# Designing a minibinder against a bacterial M15A peptidase domain protein

## The target and its site

The target was a bacterial protein containing a peptidase M15A C-terminal domain.

Target sequence: MERLNKINDIDIAPHFKLSEFACPCCKRVMLHPLLLKKLVEFRAIIKKPIYITSGYRCSEYNQKVGGIKSSYHLLGLAADIQVEGVSALDLLEYAEMINFAGIGFYEKKNFLHLDVRPTKLARWRG

Starting binder, 63 residues: MKKKKIKVKDASVAKKILQKIIDNMRPFFVEMGEFVYVFEVEEDSEDYEEIIAIVEEDELEEE

The predicted pose of the binder on its target:
Amino acid sequence: MERLNKINDIDIAPHFKLSEFACPCCKRVMLHPLLLKKLVEFRAIIKKPIYITSGYRCSEYNQKVGGIKSSYHLLGLAADIQVEGVSALDLLEYAEMINFAGIGFYEKKNFLHLDVRPTKLARWRG
Amino acid sequence: MKKKKIKVKDASVAKKILQKIIDNMRPFFVEMGEFVYVFEVEEDSEDYEEIIAIVEEDELEEE
Repeated sequence: MERLNKINDIDIAPHFKLSEFACPCCKRVMLHPLLLKKLVEFRAIIKKPIYITSGYRCSEYNQKVGGIKSSYHLLGLAADIQVEGVSALDLLEYAEMINFAGIGFYEKKNFLHLDVRPTKLARWRG
Repeated sequence: MKKKKIKVKDASVAKKILQKIIDNMRPFFVEMGEFVYVFEVEEDSEDYEEIIAIVEEDELEEE
């Protein structure tokens, strides 16, 4: 009986694996290291595992989930995250300290959108 | 210039490649398969040269 291995995975930084950033549709990853660096800093401050609910999105998947055409998820510059047992409101303070360029606060769904956009800082409520 | 796809079957080699690109603060694009990683890079880029060098070095150290 041949064993089916899980997706080959690689630790790309402390507490972060390559697969966590993959588009679920195509298994591709586009990632800018600045996003990764800031997530590592974020993880170090909150001292709890970060769950990446959405990383890179290919164009097909972005459309399927209702993402806008200019989404930074398409460029590997954004991640949506949660931390079990920590409200998105509490996480927001830490995200501001790390100075992510884009921060979207989604209180009802209890997650943050974090990005390293090259433009002016952006803050919004979802 | 055209993009090249470089197929890497060894996770440790793929990790060396990723670490090098990450250390250089450059974005990367990679497709994850069950037993393979396919890097997509510009043919004339520093990333292409660095990936090829890592792959070739690993082949010489195979043992």

The site centred on a target strand running from Lys27 to Leu31. Nearby lay nonpolar target side chains, including Ile10, Leu18, Pro33 and Leu36, while Arg28 supplied a positive charge. The starting binder paired its second strand with the target strand through backbone hydrogen bonds and laid its first helix over the nonpolar surface.

All structures and outcomes here were computed, and none of the binders was made or measured. Each candidate was built from, and compared with, the best design up to that point, called the parent.

## F28Y

Binder Phe28, in the second strand, packed against target Leu18, Val29 and Leu31 and shared a backbone hydrogen bond with Leu31. Its replacement by tyrosine was predicted to be severely damaging. No reliable bound arrangement emerged, perhaps because the added hydroxyl suited these nonpolar surroundings poorly.

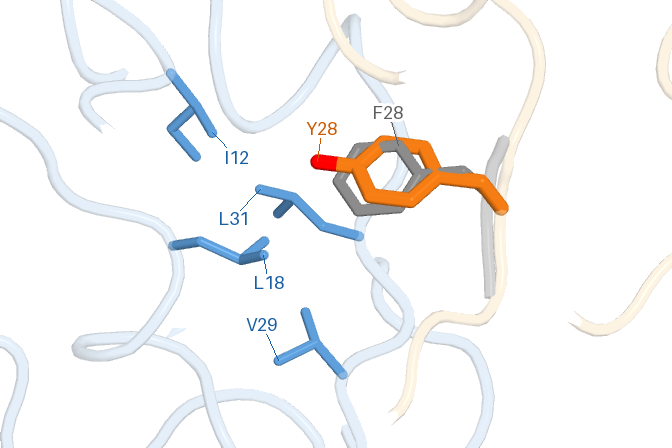
F28Y beside target Ile12, Leu18, Val29 and Leu31, with the old side chain gray, the new one orange and the target's residues blue. The close-ups each come from a single predicted structure, whose polar contacts are dashed; only those that persist from model to model count as bonds in the text.

## R26Y and F29H

In the binder, loop residue Arg26 grazed target Pro33, while strand residue Phe29 lay against target Arg28, Val29, Met30 and Tyr56. Together the replacements were predicted to be damaging. Tyr26 remained peripheral, and His29 kept only Met30. Lost nonpolar packing may have contributed, but neither replacement was tried alone.

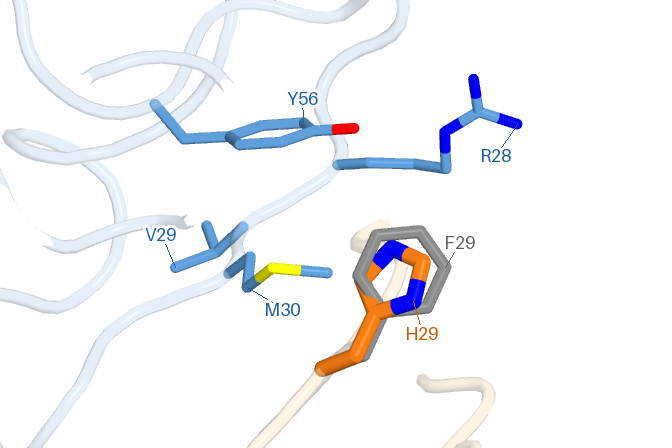
F29H with target Arg28, Val29, Met30 and Tyr56.

## A14V and F28Y

This candidate combined tyrosine in place of the closely packed binder Phe28 with valine at helix residue Ala14, which only brushed target Ile10. The predicted damage was severe, and the binder could not be placed with confidence. F28Y had done the same alone, so little could be learned about Val14.

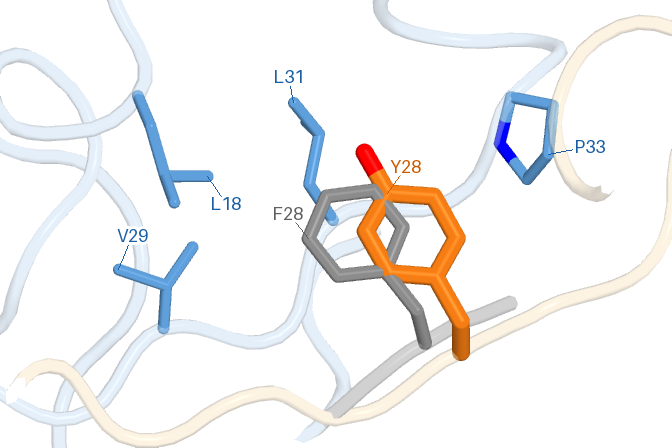
F28Y with target Leu18, Val29, Leu31 and Pro33.

## V30M

Binder Val30 rested on target Leu18 and hydrogen-bonded through its backbone to target Val29. Methionine here was predicted to be damaging, although it kept both interactions and added packing on Val29. The contacts did not explain this; possibly the strand preferred a compact, β-branched residue.

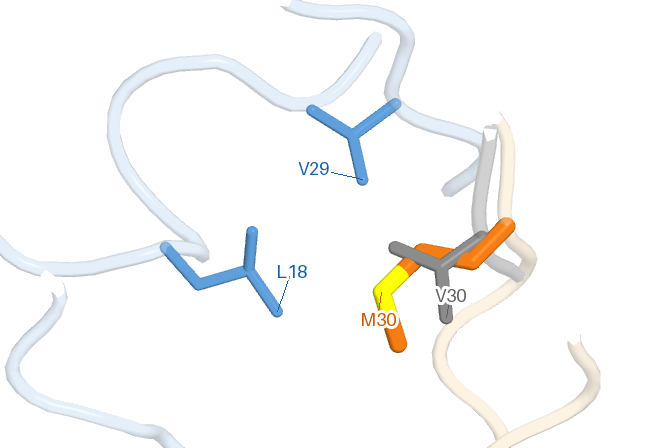
V30M with target Leu18 and Val29.

## P27M and E34S

Both replacements fell in binder loops, where Pro27 touched target His32 and Glu34 made a backbone hydrogen bond to target Asn8. The pair was predicted to be tolerated, with no clear gain, and the parent was retained. Met27 reached target Met30, Leu31 and Leu77 as well as His32, whereas Ser34 scarcely met Asn8. The effects may have cancelled, or both may have been small.

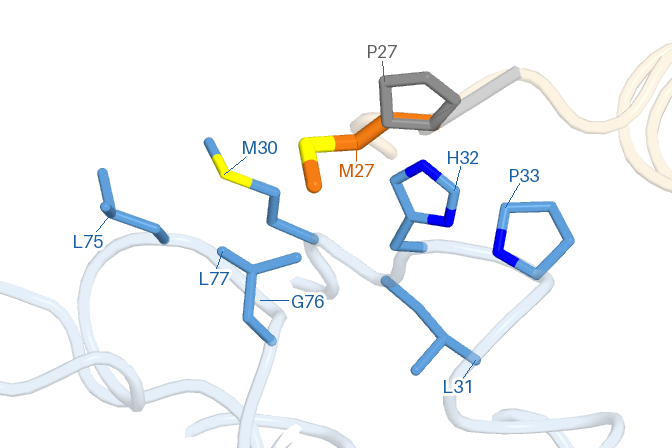
P27M among target Met30, Leu31, His32, Pro33 and Leu77.

## E34K

Here binder Glu34, hydrogen-bonded to target Asn8, was reversed in charge. Lysine was predicted to be essentially neutral, and the parent stayed. Lys34 made only glancing contact with Asn8, suggesting that neither the negative charge nor that hydrogen bond was critical.

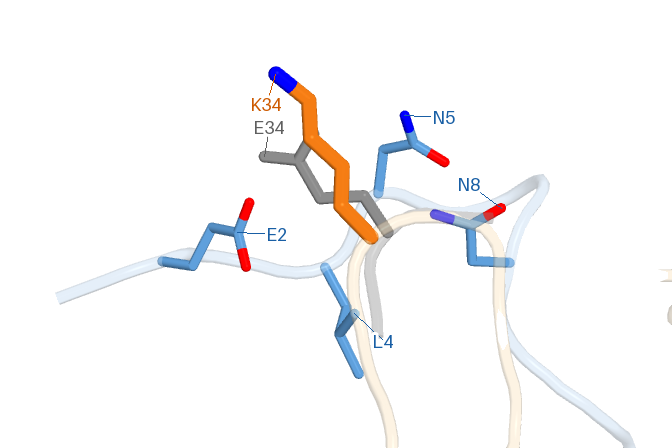
E34K near target Glu2, Leu4, Asn5 and Asn8.

## L18Y and E31Q

The binder's helical Leu18 packed on target Ile10 and Leu18, and its strand residue Glu31 formed a salt bridge with target Arg28. Replacing both was predicted to be highly damaging and left no dependable model of the complex. Tyrosine may have crowded the nonpolar patch, and glutamine removed a complementary charge, but their shares could not be separated.

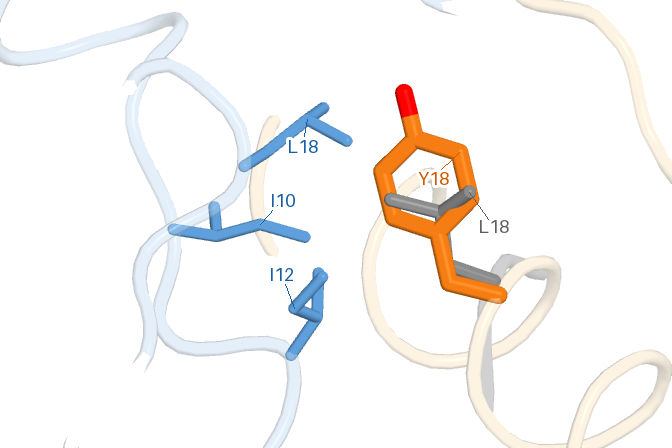
L18Y with target Ile10, Ile12 and Leu18.

## F29V and E34P

Valine replaced binder Phe29, which spanned target Arg28, Val29, Met30 and Tyr56, and proline replaced binder Glu34 beside target Asn8. This combination was predicted to be advantageous and became the parent.

Binder Val29 packed only on Met30, and Pro34 preserved the backbone hydrogen bond to Asn8. The salt bridge to target Arg28 passed from binder Glu31 to Glu40, in the third strand. Valine favors strands and proline stiffens loops, so the binder may have held its shape better, though neither replacement could be credited individually.

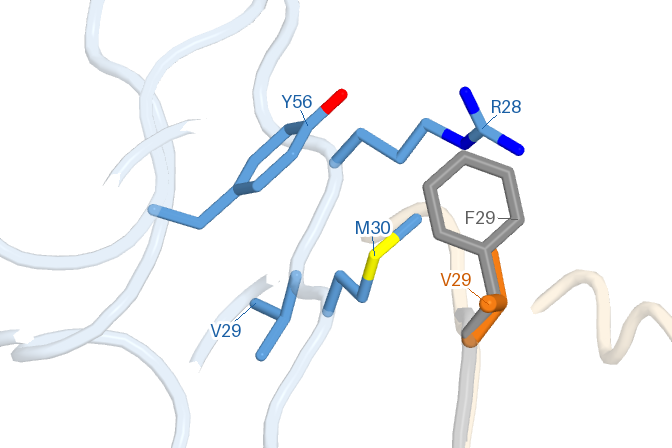
F29V with target Arg28, Val29, Met30 and Tyr56.

## E40D

Binder Glu40, now paired with target Arg28, was shortened to aspartate. The prediction was that this would be damaging. The salt bridge survived, but binder Lys5 now lay near the like-charged Arg28. The shorter acid may have reached its partner less comfortably.

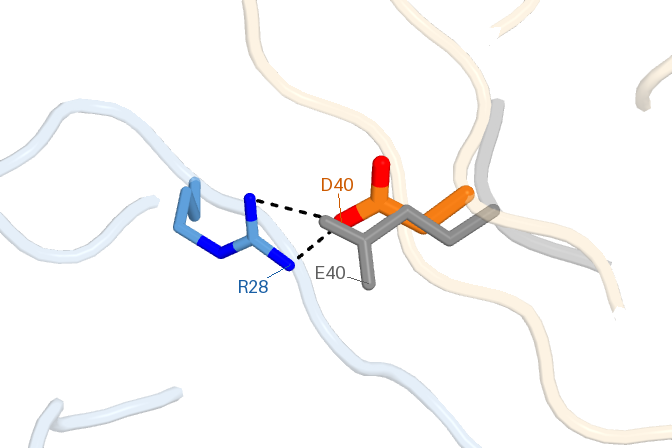
E40D and target Arg28.

## F28H

Histidine replaced binder Phe28 against target Leu18, Val29 and Leu31. It was predicted to be very damaging, with no credible binding geometry. A smaller, more polar ring was probably a poor substitute among these hydrocarbon side chains.

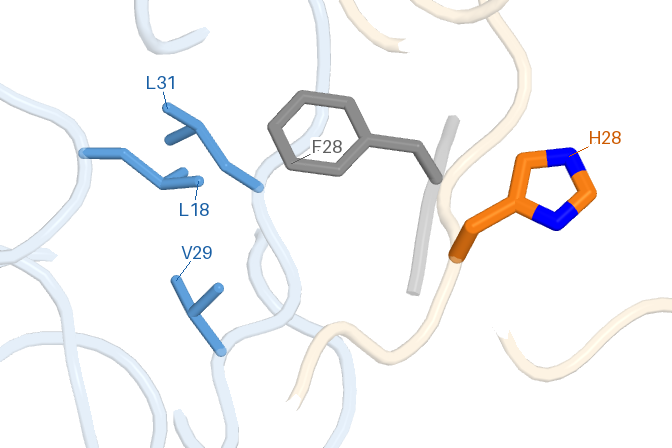
F28H with target Leu18, Val29 and Leu31.

## K9L and F35L

Two binder loop residues became leucine: Lys9, which had no persistent target contact, and Phe35, which skimmed target Asn8. This candidate's replacements were predicted to be damaging. Neither leucine gained a contact, so the interface offered no explanation, and the cause may have lain within the binder.

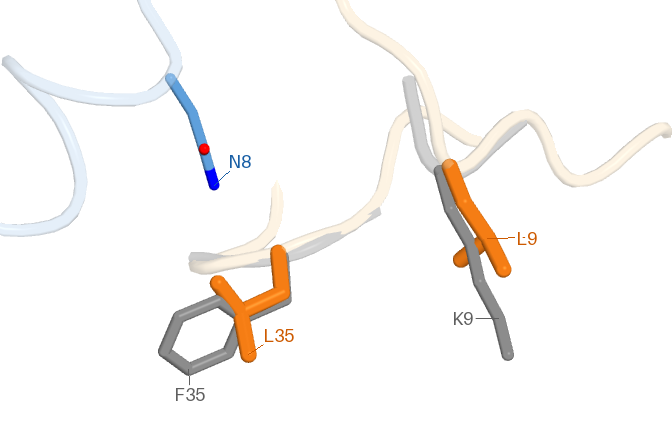
F35L and K9L, shown with target Asn8.

## R26M

Binder Arg26 sat at the rim, in marginal contact with target Pro33. Severe damage was predicted when methionine took its place. Met26 only brushed target Leu31 and Pro33, and binder Met32 lost packing it had acquired on target Val29. These modest shifts hardly explained so large an effect; arginine may have supported the loop's shape.

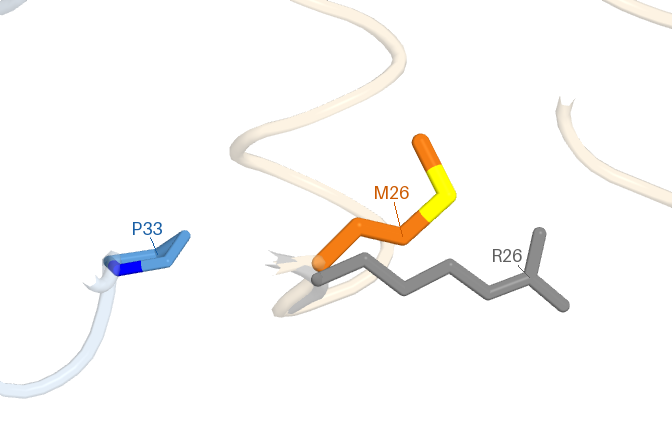
R26M and target Pro33.

## E31D

In the parent, binder Glu31 packed against target Arg28 but no longer formed a salt bridge. Shortening it to aspartate was predicted to be advantageous, and this candidate became the parent.

Asp31 restored the salt bridge, and binder Tyr37 gained packing on target Leu18. The shorter side chain probably placed its carboxylate better. Binder Lys5 again approached Arg28, so that proximity alone was unlikely to explain the E40D result.

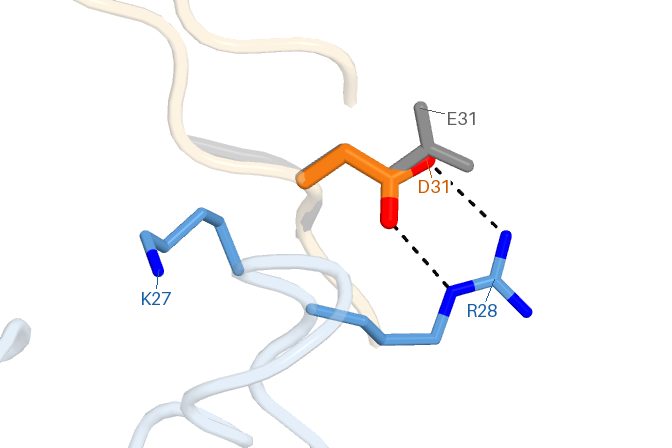
E31D with target Lys27 and Arg28.

## K15E and F28W

The binder's helical Lys15, which lay on target Ile10, became glutamate, and its Phe28, set against target Leu18, Val29 and Leu31, became tryptophan. The pair was predicted to be severely damaging, and no trustworthy complex resulted. Tryptophan may have been too bulky, although the charge reversal could also have contributed.

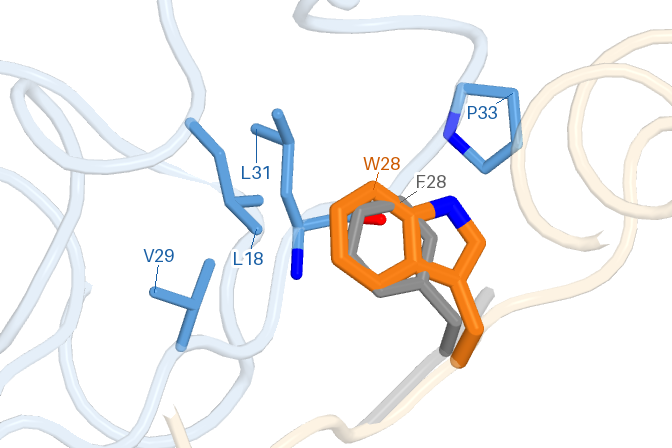
F28W with target Leu18, Val29, Leu31 and Pro33.

## Y37M

Binder Tyr37, in the third strand, hydrogen-bonded to the backbone of target Asn8 and packed on Asn8, Ile10 and Leu18. Methionine was predicted to be a damaging replacement. It touched target Ile7 and Leu18 but lost the hydrogen bond and the packing on Asn8 and Ile10. New contacts elsewhere, including binder Ala14 on Ile7, apparently did not make up for the ring and its hydroxyl.

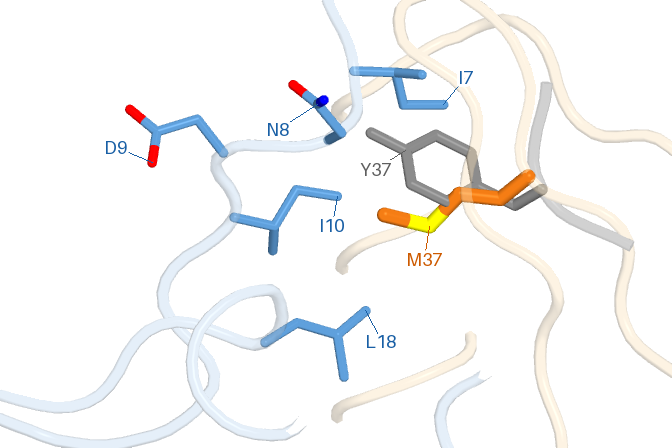
Y37M with target Ile7, Asn8, Asp9, Ile10 and Leu18.

## I22M, F28I and V29W

The binder's helical Ile22 packed on target Ile12, Pro33 and Leu36. In its strand, Phe28 met target Leu18, Val29 and Leu31, and Val29 had settled against target Arg28 and Met30. Replacing all three was predicted to be strongly damaging.

Met22 kept the same partners and Trp29 added target Tyr56, but Ile28 retained only Leu31. Binder Leu18 and Val30 also lost contact with target Leu18. Loosened packing around that leucine was a plausible cause, though no replacement was isolated.

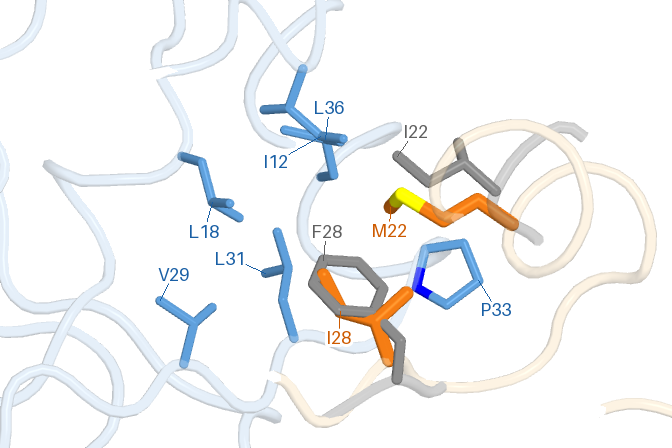
F28I and I22M with target Ile12, Leu18, Val29, Leu31, Pro33 and Leu36.

## I21Y, D23S and M32I

In the binder's helix, Ile21 lightly touched target Pro33 and Asp23 had no lasting contact. Binder Met32 packed on target Leu18, Ser19 and Val29, with a backbone hydrogen bond to Lys27. The three replacements were predicted to be advantageous and were carried forward.

Each new residue kept its predecessor's contact pattern, while binder Phe28 lost its packing on target Val29. The contacts therefore did not explain the gain. β-branched Ile32 may have steadied the strand, but the helix replacements could equally have mattered.

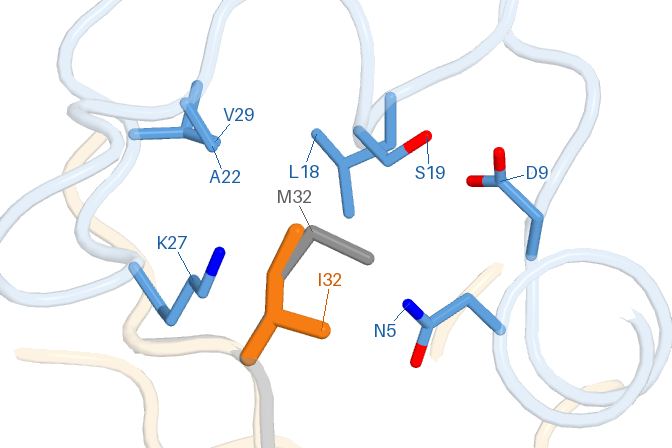
M32I with target Leu18, Ser19, Ala22, Lys27 and Val29.

## The final design

That candidate was the best overall, carrying I21Y, D23S, F29V, E31D, M32I and E34P. It was predicted to be far better than the starting binder, with a confidently modelled interface.

Final sequence: MKKKKIKVKDASVAKKILQKYISNMRPFVVDIGPFVYVFEVEEDSEDYEEIIAIVEEDELEEE

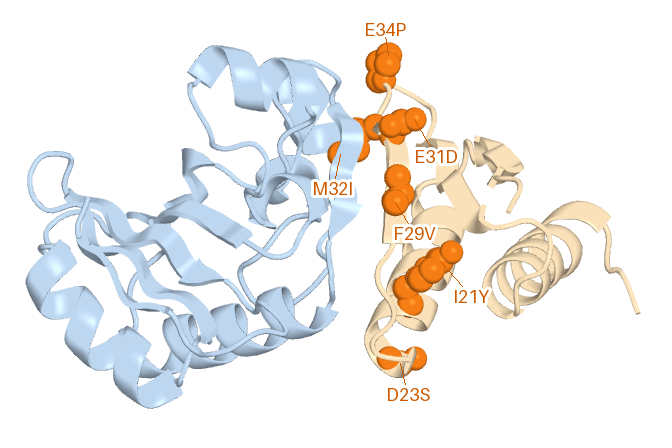
The whole final complex, with the target pale blue, the binder pale orange and side chains that differ from the start as orange spheres.

## What this target wanted from a binder

The predictions favored a binder strand whose positions 28, 30 and 32 hydrogen-bonded to the backbone of target Leu31, Val29 and Lys27. Position 28 was best left as phenylalanine: tyrosine and histidine were each severely damaging, as were combinations containing tryptophan or isoleucine. Valine was preferred to methionine at 30, and Val29, Ile32 and Pro34 appeared in advantageous combinations.

Binder Leu18 and Ile22 covered the nonpolar surface, with Met25 and Pro27 near target His32. Tyr37 offered both packing and a hydrogen bond to target Asn8. Target Arg28 was best met by acids of particular lengths, aspartate at binder position 31 and glutamate at 40.

The predictions argued against polar rings at binder position 28, loosened packing around target Leu18 and replacement of binder Arg26, despite its slight contact. Extra contacts alone did not reliably improve a design.